Target, the bacterial 50S ribosomal protein L19: MSLKFTHKDIEFNIGETVKVQYKIKEKDKERLQAFDGIIMAITGRGDNLTFLVVKKATDGISVERIFPVNSPWIDSIKKIRSPKHKVRRSKLYFLRKERARSL

Starting nanobody (VHH): QVKLQESGGGLVQPGESLTLSCAVSVRLSSIVRNGWYRQAPGKQREMVASIYILGETFYLDSVKGRFTVSRDNTKNTVKLQMNSLKPEDTAIYYCNARQMGYDGTEDYWGQGTQVTVSS

Folding the sequences together gives this model.
Amino acid sequence: MSLKFTHKDIEFNIGETVKVQYKIKEKDKERLQAFDGIIMAITGRGDNLTFLVVKKATDGISVERIFPVNSPWIDSIKKIRSPKHKVRRSKLYFLRKERARSL
Amino acid sequence: QVKLQESGGGLVQPGESLTLSCAVSVRLSSIVRNGWYRQAPGKQREMVASIYILGETFYLDSVKGRFTVSRDNTKNTVKLQMNSLKPEDTAIYYCNARQMGYDGTEDYWGQGTQVTVSS
């Protein structure tokens, strides 16, 4: 599991809150749809990186979406909020250890 | 293949507590999300609680404040602490694990454990 990705020369880190604008295909047109949430996971390698974004629904449960980093259907990704340093640091150490063991 | 085993269900009185446990057959570092779902007779299965690999938790509004989900990465277990149980919490409770790999996600499910809160 990776800890960061780059999209259009901007670095995005696990635990950041982002707004993903993506294109959707309708009968005779394209339009943009937004998905705002926390980058919860990044998997794959090189050109095949994907990232998971998670948000809270109105009934309190989670809604999630997975995006390929290099998808031509992503119009833009904007940072909304950085994660708290303490929580992000401890989760990064855990993920690094488990990744090393998988090798 | 991820295997899940629930335990801790039973019959209780209103206001009592139960702890459900879910043993996961792989290291939780490969599991991006764990969830607890419930299904009462004649109703659709609903998500009750979820916890993500970074520790973020989400709860159905009707159980918020009474239920707490947690992960123990060293024991490869996920728990649901259920306090102040009500008859409407009566259901079969299922644990779920979502594994994220190179080619997408896969969901795995336990067999379920019955929770009955007497009226």
């Amino acid at each position: 599991m990776s800890l960061k990705f780059t999209h259009k020369d901007i670095e995005f880190n696990i635990g950041e809150t982002v707004k993903v604008q993506y294109k959707i295909k309708e009968k005779d047109k394209e339009r943009l749809q937004a998905f705002d949430g926390i980058i919860m996971a990044i998997t794959g390698r090189g050109d095949n990186l994907t990232f998971l974004v998670v948000k809270k629904a109105t009934d309190g449960i989670s809604v999630e979406r997975i995006f390929p980093v290099n998808s031509p259907w992503i119009d833009s990704i904007k940072k909304i909020r950085s994660p708290k340093h303490k929580v992000r640091r401890s989760k990064l150490y855990f993920l690094r250890k488990e990744r090393a063991r998988s090798l | 293949q991820v295997k899940l085993q629930e335990s801790g269900g039973g019959l209780v009185q209103p206001g009592e507590s139960l702890t459900l446990s879910c043993a996961v057959s792989v290291r939780l570092s490969s599991i991006v999300r764990n969830g607890w779902y419930r299904q009462a007779p004649g109703k659709q299965r609903e998500m009750v609680a979820s916890i993500y690999i970074l520790g973020e938790t989400f709860y159905l509004d009707s159980v918020k404040g009474r239920f707490t989900v947690s992960r123990d990465n060293t024991k490869n277990t996920v728990k649901l602490q259920m306090n102040s149980l009500k008859p409407e919490d009566t259901a079969i409770y299922y644990c779920n694990a979502r594994q994220m790999g190179y080619d997408g996600t896969e969901d795995y499910w336990g067999q379920g454990t019955q929770v009955t809160v007497s009226s």

The site centred on the target's strands, which carried Met40, Thr43, Leu52, Val54, Ser62, Glu64 and Ile66, and extended to nearby loops and a helical stretch around Leu95. The nanobody met it with all three CDRs and some framework residues. Numbering is sequential along each chain and follows no antibody scheme. All structures and binding changes here were computed by structure prediction, and none was measured in the lab.

The first mutant, Tyr52Val in CDR2, ranked far lower than the starting design. The tyrosine had lain against the target's Met40, Val54 and Ser62 and hydrogen-bonded to Ser62 and Glu64. With valine, no reliable binding pose emerged, probably because so short a side chain could not span that surface.

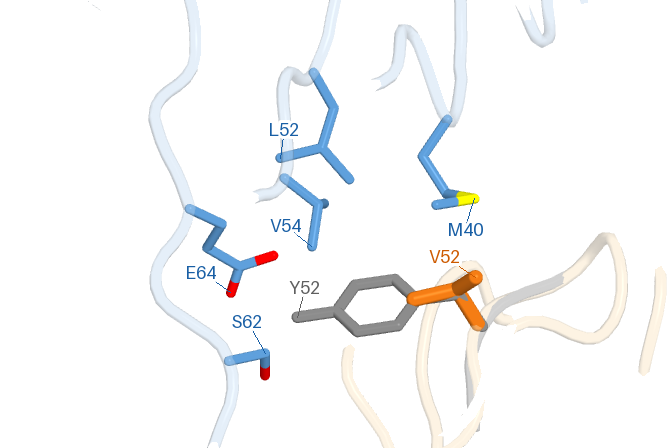
Tyr52Val overlaid on the earlier pose near target Met40, Val54, Ser62 and Glu64, with the old side chain gray, the new one orange and target residues blue. Only one of the repeated predictions is pictured each time, with dashes for its possible hydrogen bonds; the text follows the consensus of the predictions, so the two can differ.

Arg98Glu in CDR3 was predicted to impair binding severely. The arginine had formed a salt bridge with the target's Glu64, and the mutant could not be placed with confidence. Reversing the charge presumably turned attraction into repulsion.

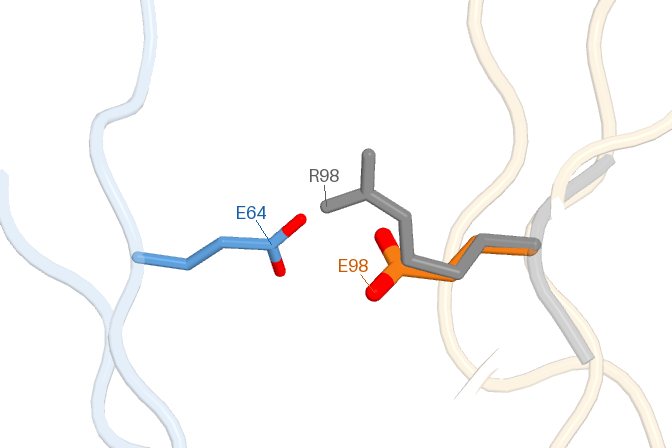
Arg98Glu overlaid on the earlier pose near target Glu64.

Ser29Lys + Met100Ser ranked lower than the starting design. In CDR1, Lys29 replaced a hydrogen bond to the target's Glu98 with a salt bridge. In CDR3, Ser100 hydrogen-bonded to the target's Thr43 but gave up methionine's packing against Thr43, Thr50, Phe51 and Leu52. The lost packing may have outweighed the new polar contacts, though neither substitution was tested alone.

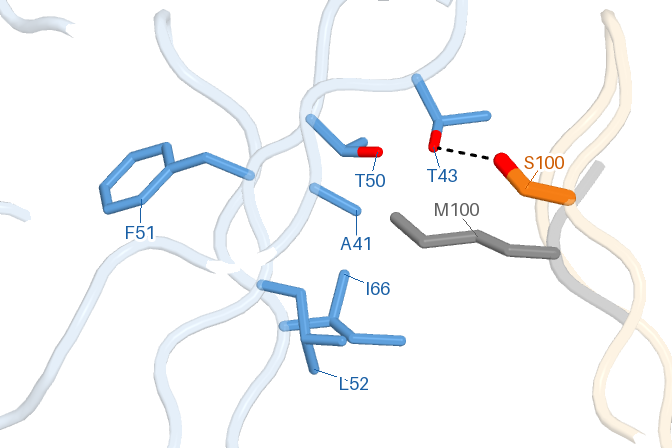
Met100Ser with target Thr43, Thr50, Phe51 and Leu52.

Arg27Leu + Glu56Arg was expected to be a much weaker binder. Arg27 in CDR1 had paired with the target's Glu98, despite the like charge of Arg101 nearby, while Glu56 in CDR2 had rested on the target's Ile38 and Met40. Losing the salt bridge or bringing a bulky cation to nonpolar residues could each have hurt, and no dependable pose remained to distinguish them.

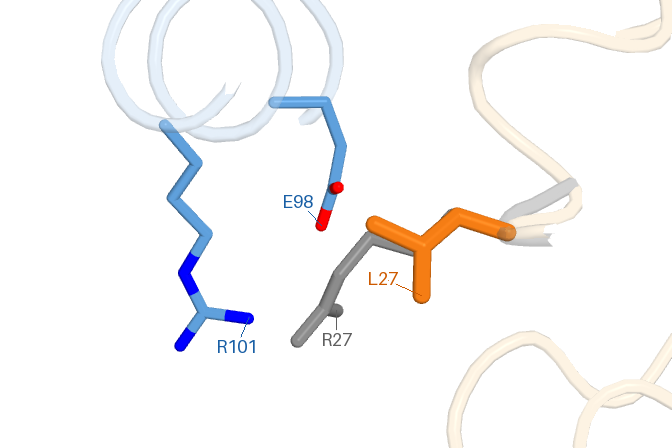
Arg27Leu overlaid on the earlier pose near target Glu98 and Arg101.

Leu54Asn in CDR2 ranked far lower, too. Leucine had nestled against the target's Ile14 and Met40, and the mutant's placement was uncertain. These hydrophobic neighbours probably offered an amide little in return for shedding its water.

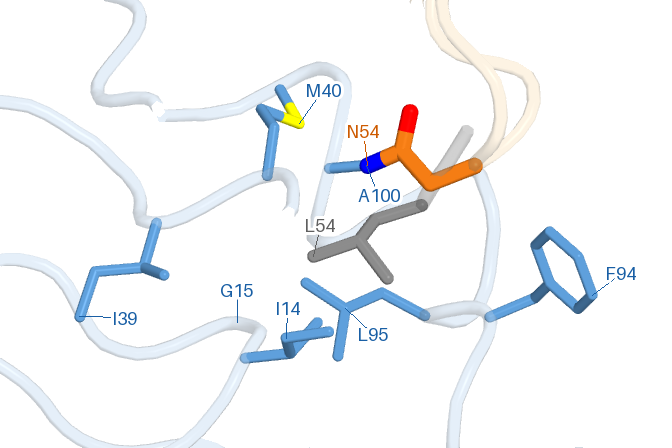
Leu54Asn with target Ile14, Met40 and Leu95.

Gly104Lys in CDR3 was predicted to improve binding and became the best design so far. Glycine had made no lasting contact, and lysine only grazed the target's Ile66. Elsewhere, the nanobody's Tyr52 gained contact with the target's Leu52, Tyr102 moved from the target's Gly44 to Asn48, and Arg33 lost its salt bridge to the target's Glu64. The lysine's own contact hardly explained the gain, which may have come from a change in loop shape.

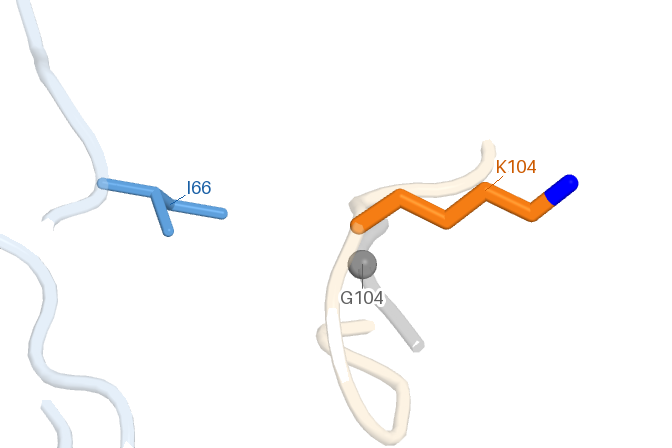
Gly104Lys with target Ile66.

Added to that design, Tyr52Phe + Met100Leu ranked higher still and was carried forward. Phe52 gave up the hydrogen bonds but kept the ring's packing on the target's Met40, Leu52, Val54 and Ser62, and also lay against Glu64. Leu100 covered less than methionine had, touching the target's Thr43, Leu52 and Ile66, and the nanobody's Arg33 regained its salt bridge. Neither substitution could be credited alone, but the tyrosine hydroxyl appeared dispensable.

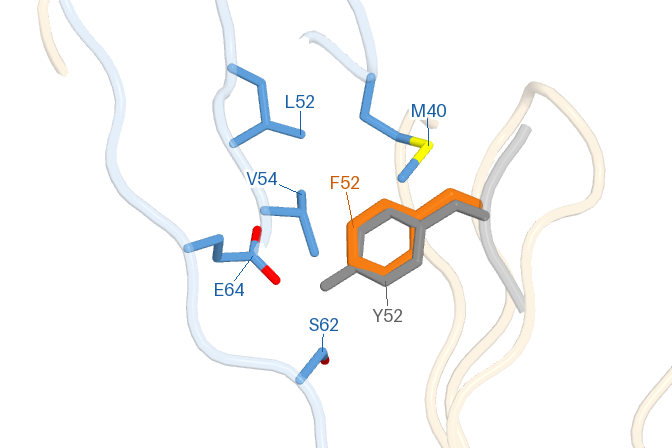
Tyr52Phe with target Met40, Leu52, Val54, Ser62 and Glu64.

Glu56Ala + Asp103Gly was expected to be a stronger binder and took over as the best design so far. Ala56 still touched the target's Met40, now without a charge beside that nonpolar side chain. In CDR3, Asp103 had leaned on the target's Pro68, whereas Gly103 made a backbone hydrogen bond to Thr50. The nanobody's Phe58 also reached the target's Met40, while Leu54 left it and gained Met1. Removing either carboxylate, or making the loop more flexible, might have helped.

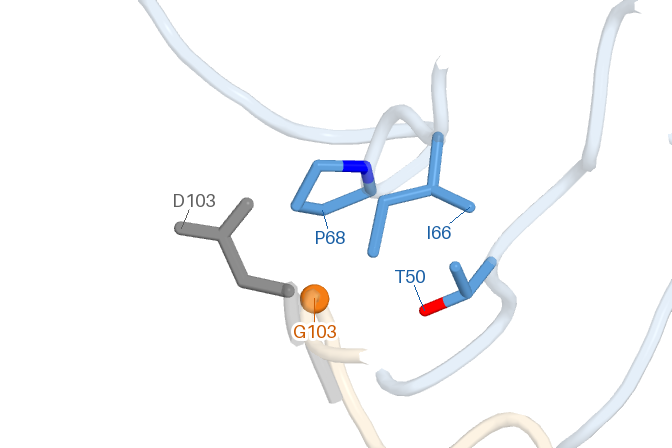
Asp103Gly with target Thr50, Ile66 and Pro68.

Ser29Thr + Leu54Gly ranked about level with the best design so far and was not kept. Position 29 remained peripheral, brushing the target's Met1 instead of Arg96. Gly54 lost leucine's contacts with the target's Met1, Ile14 and Val87, but the pose shifted and the nanobody's Val32 reached Met1, perhaps compensating. In this setting, at least, having no side chain at 54 seemed tolerable, whereas asparagine earlier had not been.

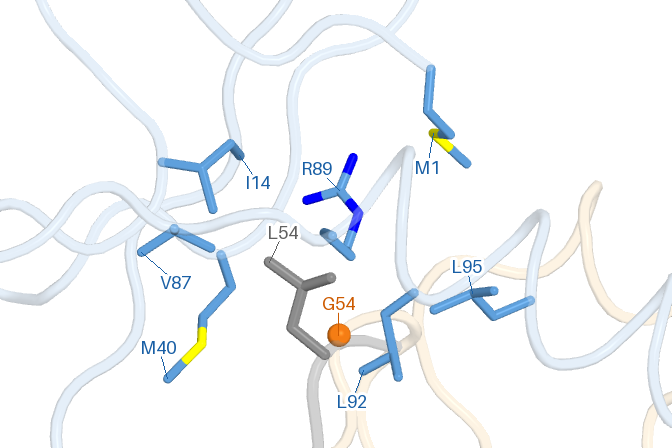
Leu54Gly with target Met1, Ile14 and Val87.

Ser29Pro + Leu100Ile was predicted to impair binding. Proline lost serine's faint contact with the target's Arg96. Leu100 had been touching the target's Thr43 and Ile66, while isoleucine touched Thr50, Leu52 and Ile66. These small changes did not clearly account for the decline, though proline may have constrained the CDR1 backbone.

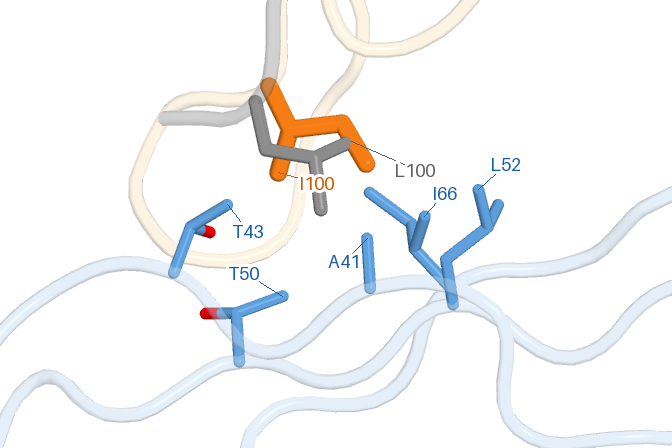
Leu100Ile with target Thr43, Thr50, Leu52 and Ile66.

Ile53Pro + Tyr59Asn, both in CDR2, ranked far lower and yielded no trustworthy pose. Ile53 had packed against the target's Met1 and Leu95, whereas Tyr59 had only skimmed the target's Asp59, Gly60 and Ile61. Proline could have cost packing and distorted the loop, but the tyrosine might also have supported the nanobody's own structure.

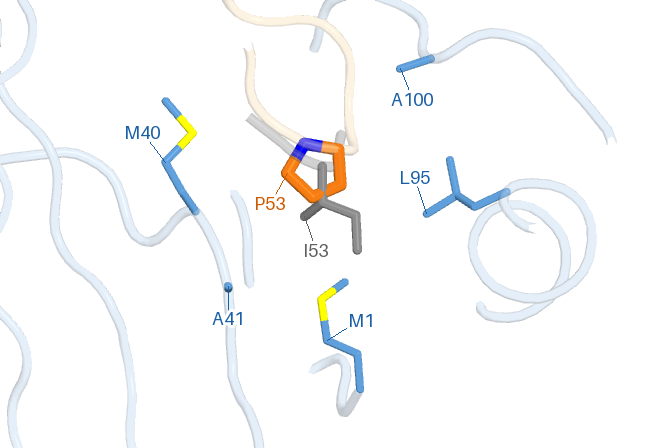
Ile53Pro overlaid on the earlier pose near target Met1 and Leu95.

Arg33His + Leu54Val was expected to bind much more weakly. In CDR1, the shorter, mostly neutral histidine lost the salt bridge to the target's Glu64, and the nanobody's Phe52 also lost touch with that glutamate. Val54 kept the target's Ile14 but exchanged Met1 and Val87 for Met40. Since glycine had been tolerated at 54, the broken salt bridge was the likelier cause, although valine was not tested alone.

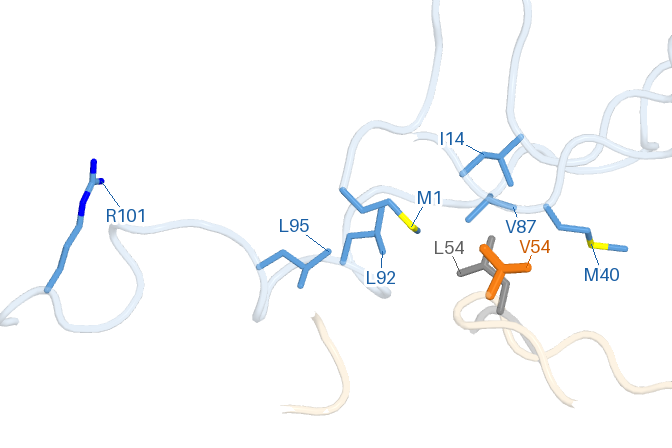
Leu54Val with target Met1, Ile14, Met40 and Val87.

With Gly55Arg + Leu100Asn, predicted binding was badly impaired. Neither glycine nor arginine at 55 in CDR2 made a steady contact, while Asn100 kept the target's Thr43 but lost Ile66. The pose shifted, and the nanobody's Val32, Leu54 and Tyr102 each lost a partner. A polar residue at 100 may again have fitted poorly, or the CDR2 turn may have needed its glycine.

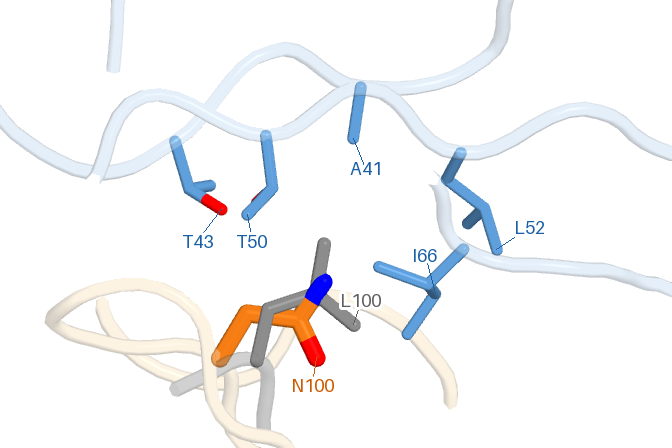
Leu100Asn with target Thr43, Leu52 and Ile66.

Leu100Ile on its own left the ranking essentially unchanged, so leucine stayed. Isoleucine retained the target's Thr43 and Ile66 and added Thr50 and Leu52, showing that more contacts need not mean a higher rank. The result also pointed to proline as the likely liability in Ser29Pro + Leu100Ile.

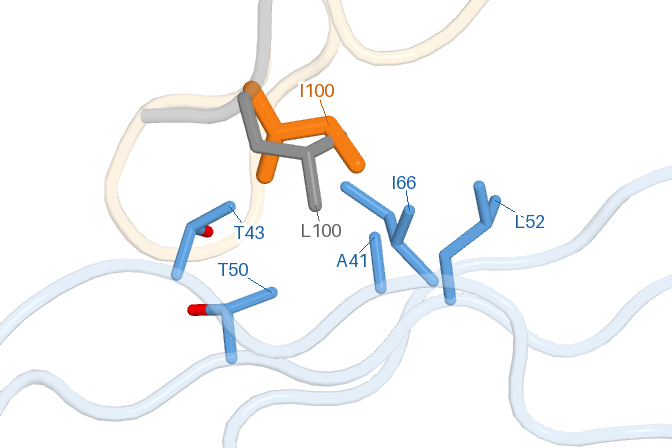
Leu100Ile with target Ala41, Thr43, Thr50, Leu52 and Ile66.

Arg33Tyr + Phe58Trp ranked far below the best design so far, with no convincing pose. Tyrosine could not reproduce arginine's charge pairing with the target's Glu64. Phe58 in CDR2 had fitted among the target's Met40, Val54, Lys56, Ile61 and Ser62, where tryptophan may have been too large. Either substitution could have been responsible.

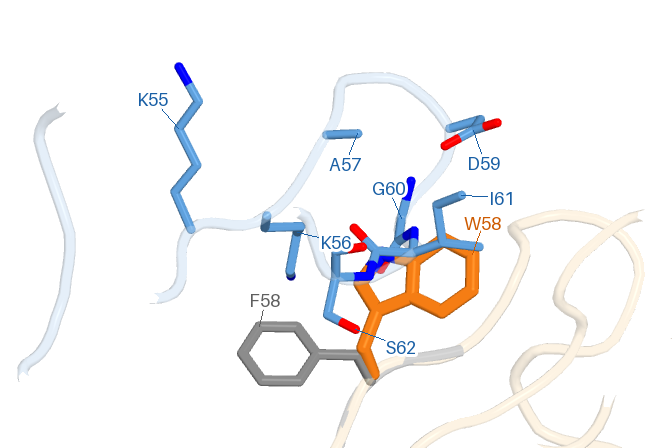
Phe58Trp overlaid on the earlier pose near target Lys56, Ile61 and Ser62.

Ser50Val + Ala56Ser, both in CDR2, was predicted to weaken binding greatly. Valine could not keep serine's hydrogen bond to the target's Ser62 and scarcely touched it, while Ser56 remained against the target's Met40. The nanobody's Leu54 and Phe58 lost some packing, and its Ser29 regained a hydrogen bond to the target's Glu98. The missing bond to Ser62 was a plausible cause, but added polarity at 56 may have contributed.

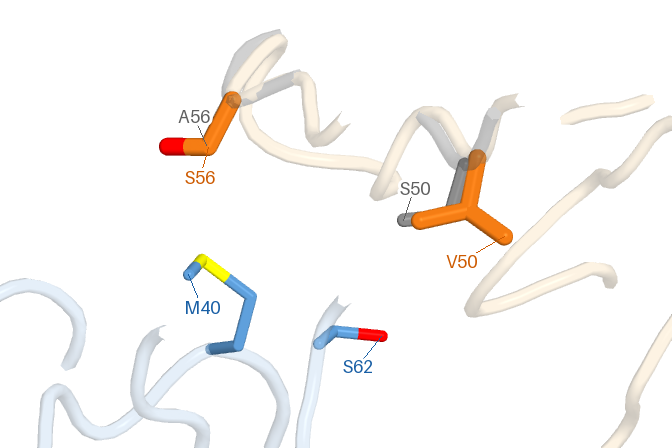
Ser50Val + Ala56Ser with target Met40 and Ser62.

Phe52Gln ranked far lower and could not be docked reliably. The ring had covered the target's Met40, Leu52, Val54, Ser62 and Glu64. Glutamine offered length and hydrogen bonding but no broad nonpolar face. Together with the valine result, this suggested that the aromatic ring was what mattered.

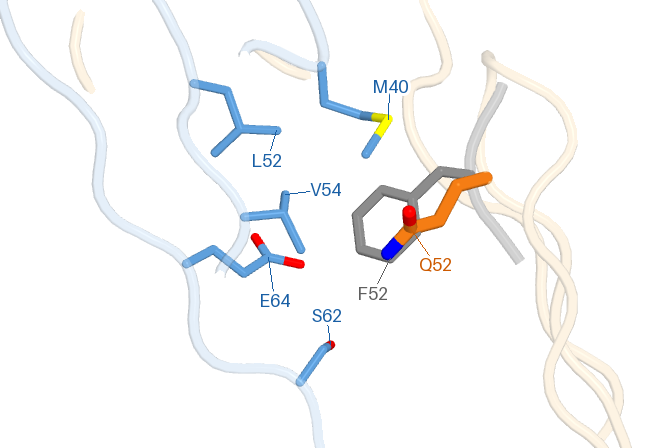
Phe52Gln with target Met40, Leu52, Val54, Ser62 and Glu64.

Leu100Tyr + Tyr102Ser was expected to be a weaker binder. Tyr100 kept the target's Ile66, traded Thr43 for Leu52 and hydrogen-bonded to Glu64, on which the nanobody's Arg33 no longer packed. Ser102 merely brushed the target's Thr50, where tyrosine had lain against Asn48 and Pro68. Crowding at 100 or lost ring contacts at 102 could explain the drop.

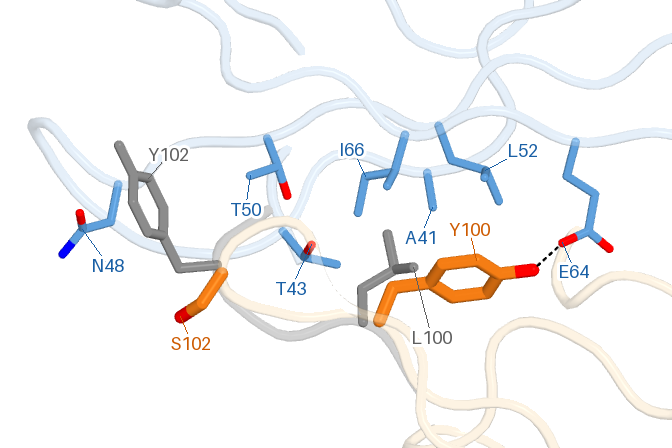
Leu100Tyr + Tyr102Ser with target Thr43, Asn48, Leu52, Glu64 and Ile66.

The best design overall carried Tyr52Phe + Glu56Ala + Met100Leu + Asp103Gly + Gly104Lys. It ranked far higher than the starting nanobody, and its interface was predicted with confidence.

Final sequence: QVKLQESGGGLVQPGESLTLSCAVSVRLSSIVRNGWYRQAPGKQREMVASIFILGATFYLDSVKGRFTVSRDNTKNTVKLQMNSLKPEDTAIYYCNARQLGYGKTEDYWGQGTQVTVSS

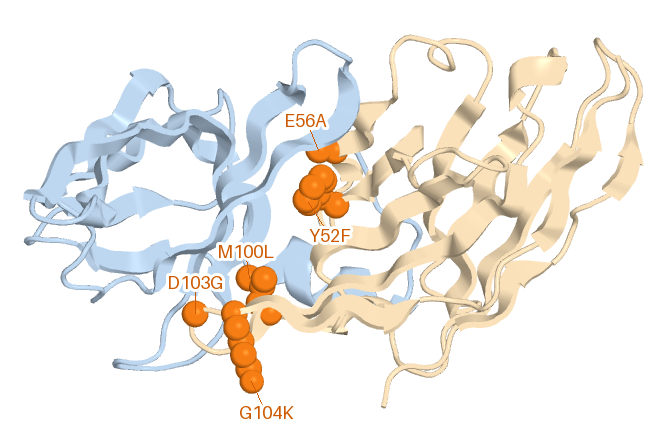
The final complex, with the target pale blue, the nanobody pale orange and side chains that differ from the start as orange spheres.

Most clearly, the predictions favored an aromatic ring at nanobody position 52, over the target's Met40, Leu52 and Val54, and arginine at 98, facing the target's Glu64. Paired substitutions gave less direct support for keeping Arg33 against that same glutamate, Ser50 as a hydrogen-bond partner for the target's Ser62, and Ile53, Phe58 and Tyr102 for packing. Position 100 was best served by a medium-sized hydrophobic side chain near the target's Thr43 and Ile66, with leucine and isoleucine about equal. The best design also had alanine at 56, glycine at 103 and lysine at 104, though only the lysine's benefit was isolated.

The predictions argued against a small or polar replacement for the ring at 52, a negative charge at 98, asparagine at 54 and probably proline at 29. Mutants that removed Arg33, put proline at 53 or made position 100 polar also ranked lower, always alongside a second substitution. Overall, the modelled interface favored nonpolar cover for the target's strands, with positive charge directed at its Glu64.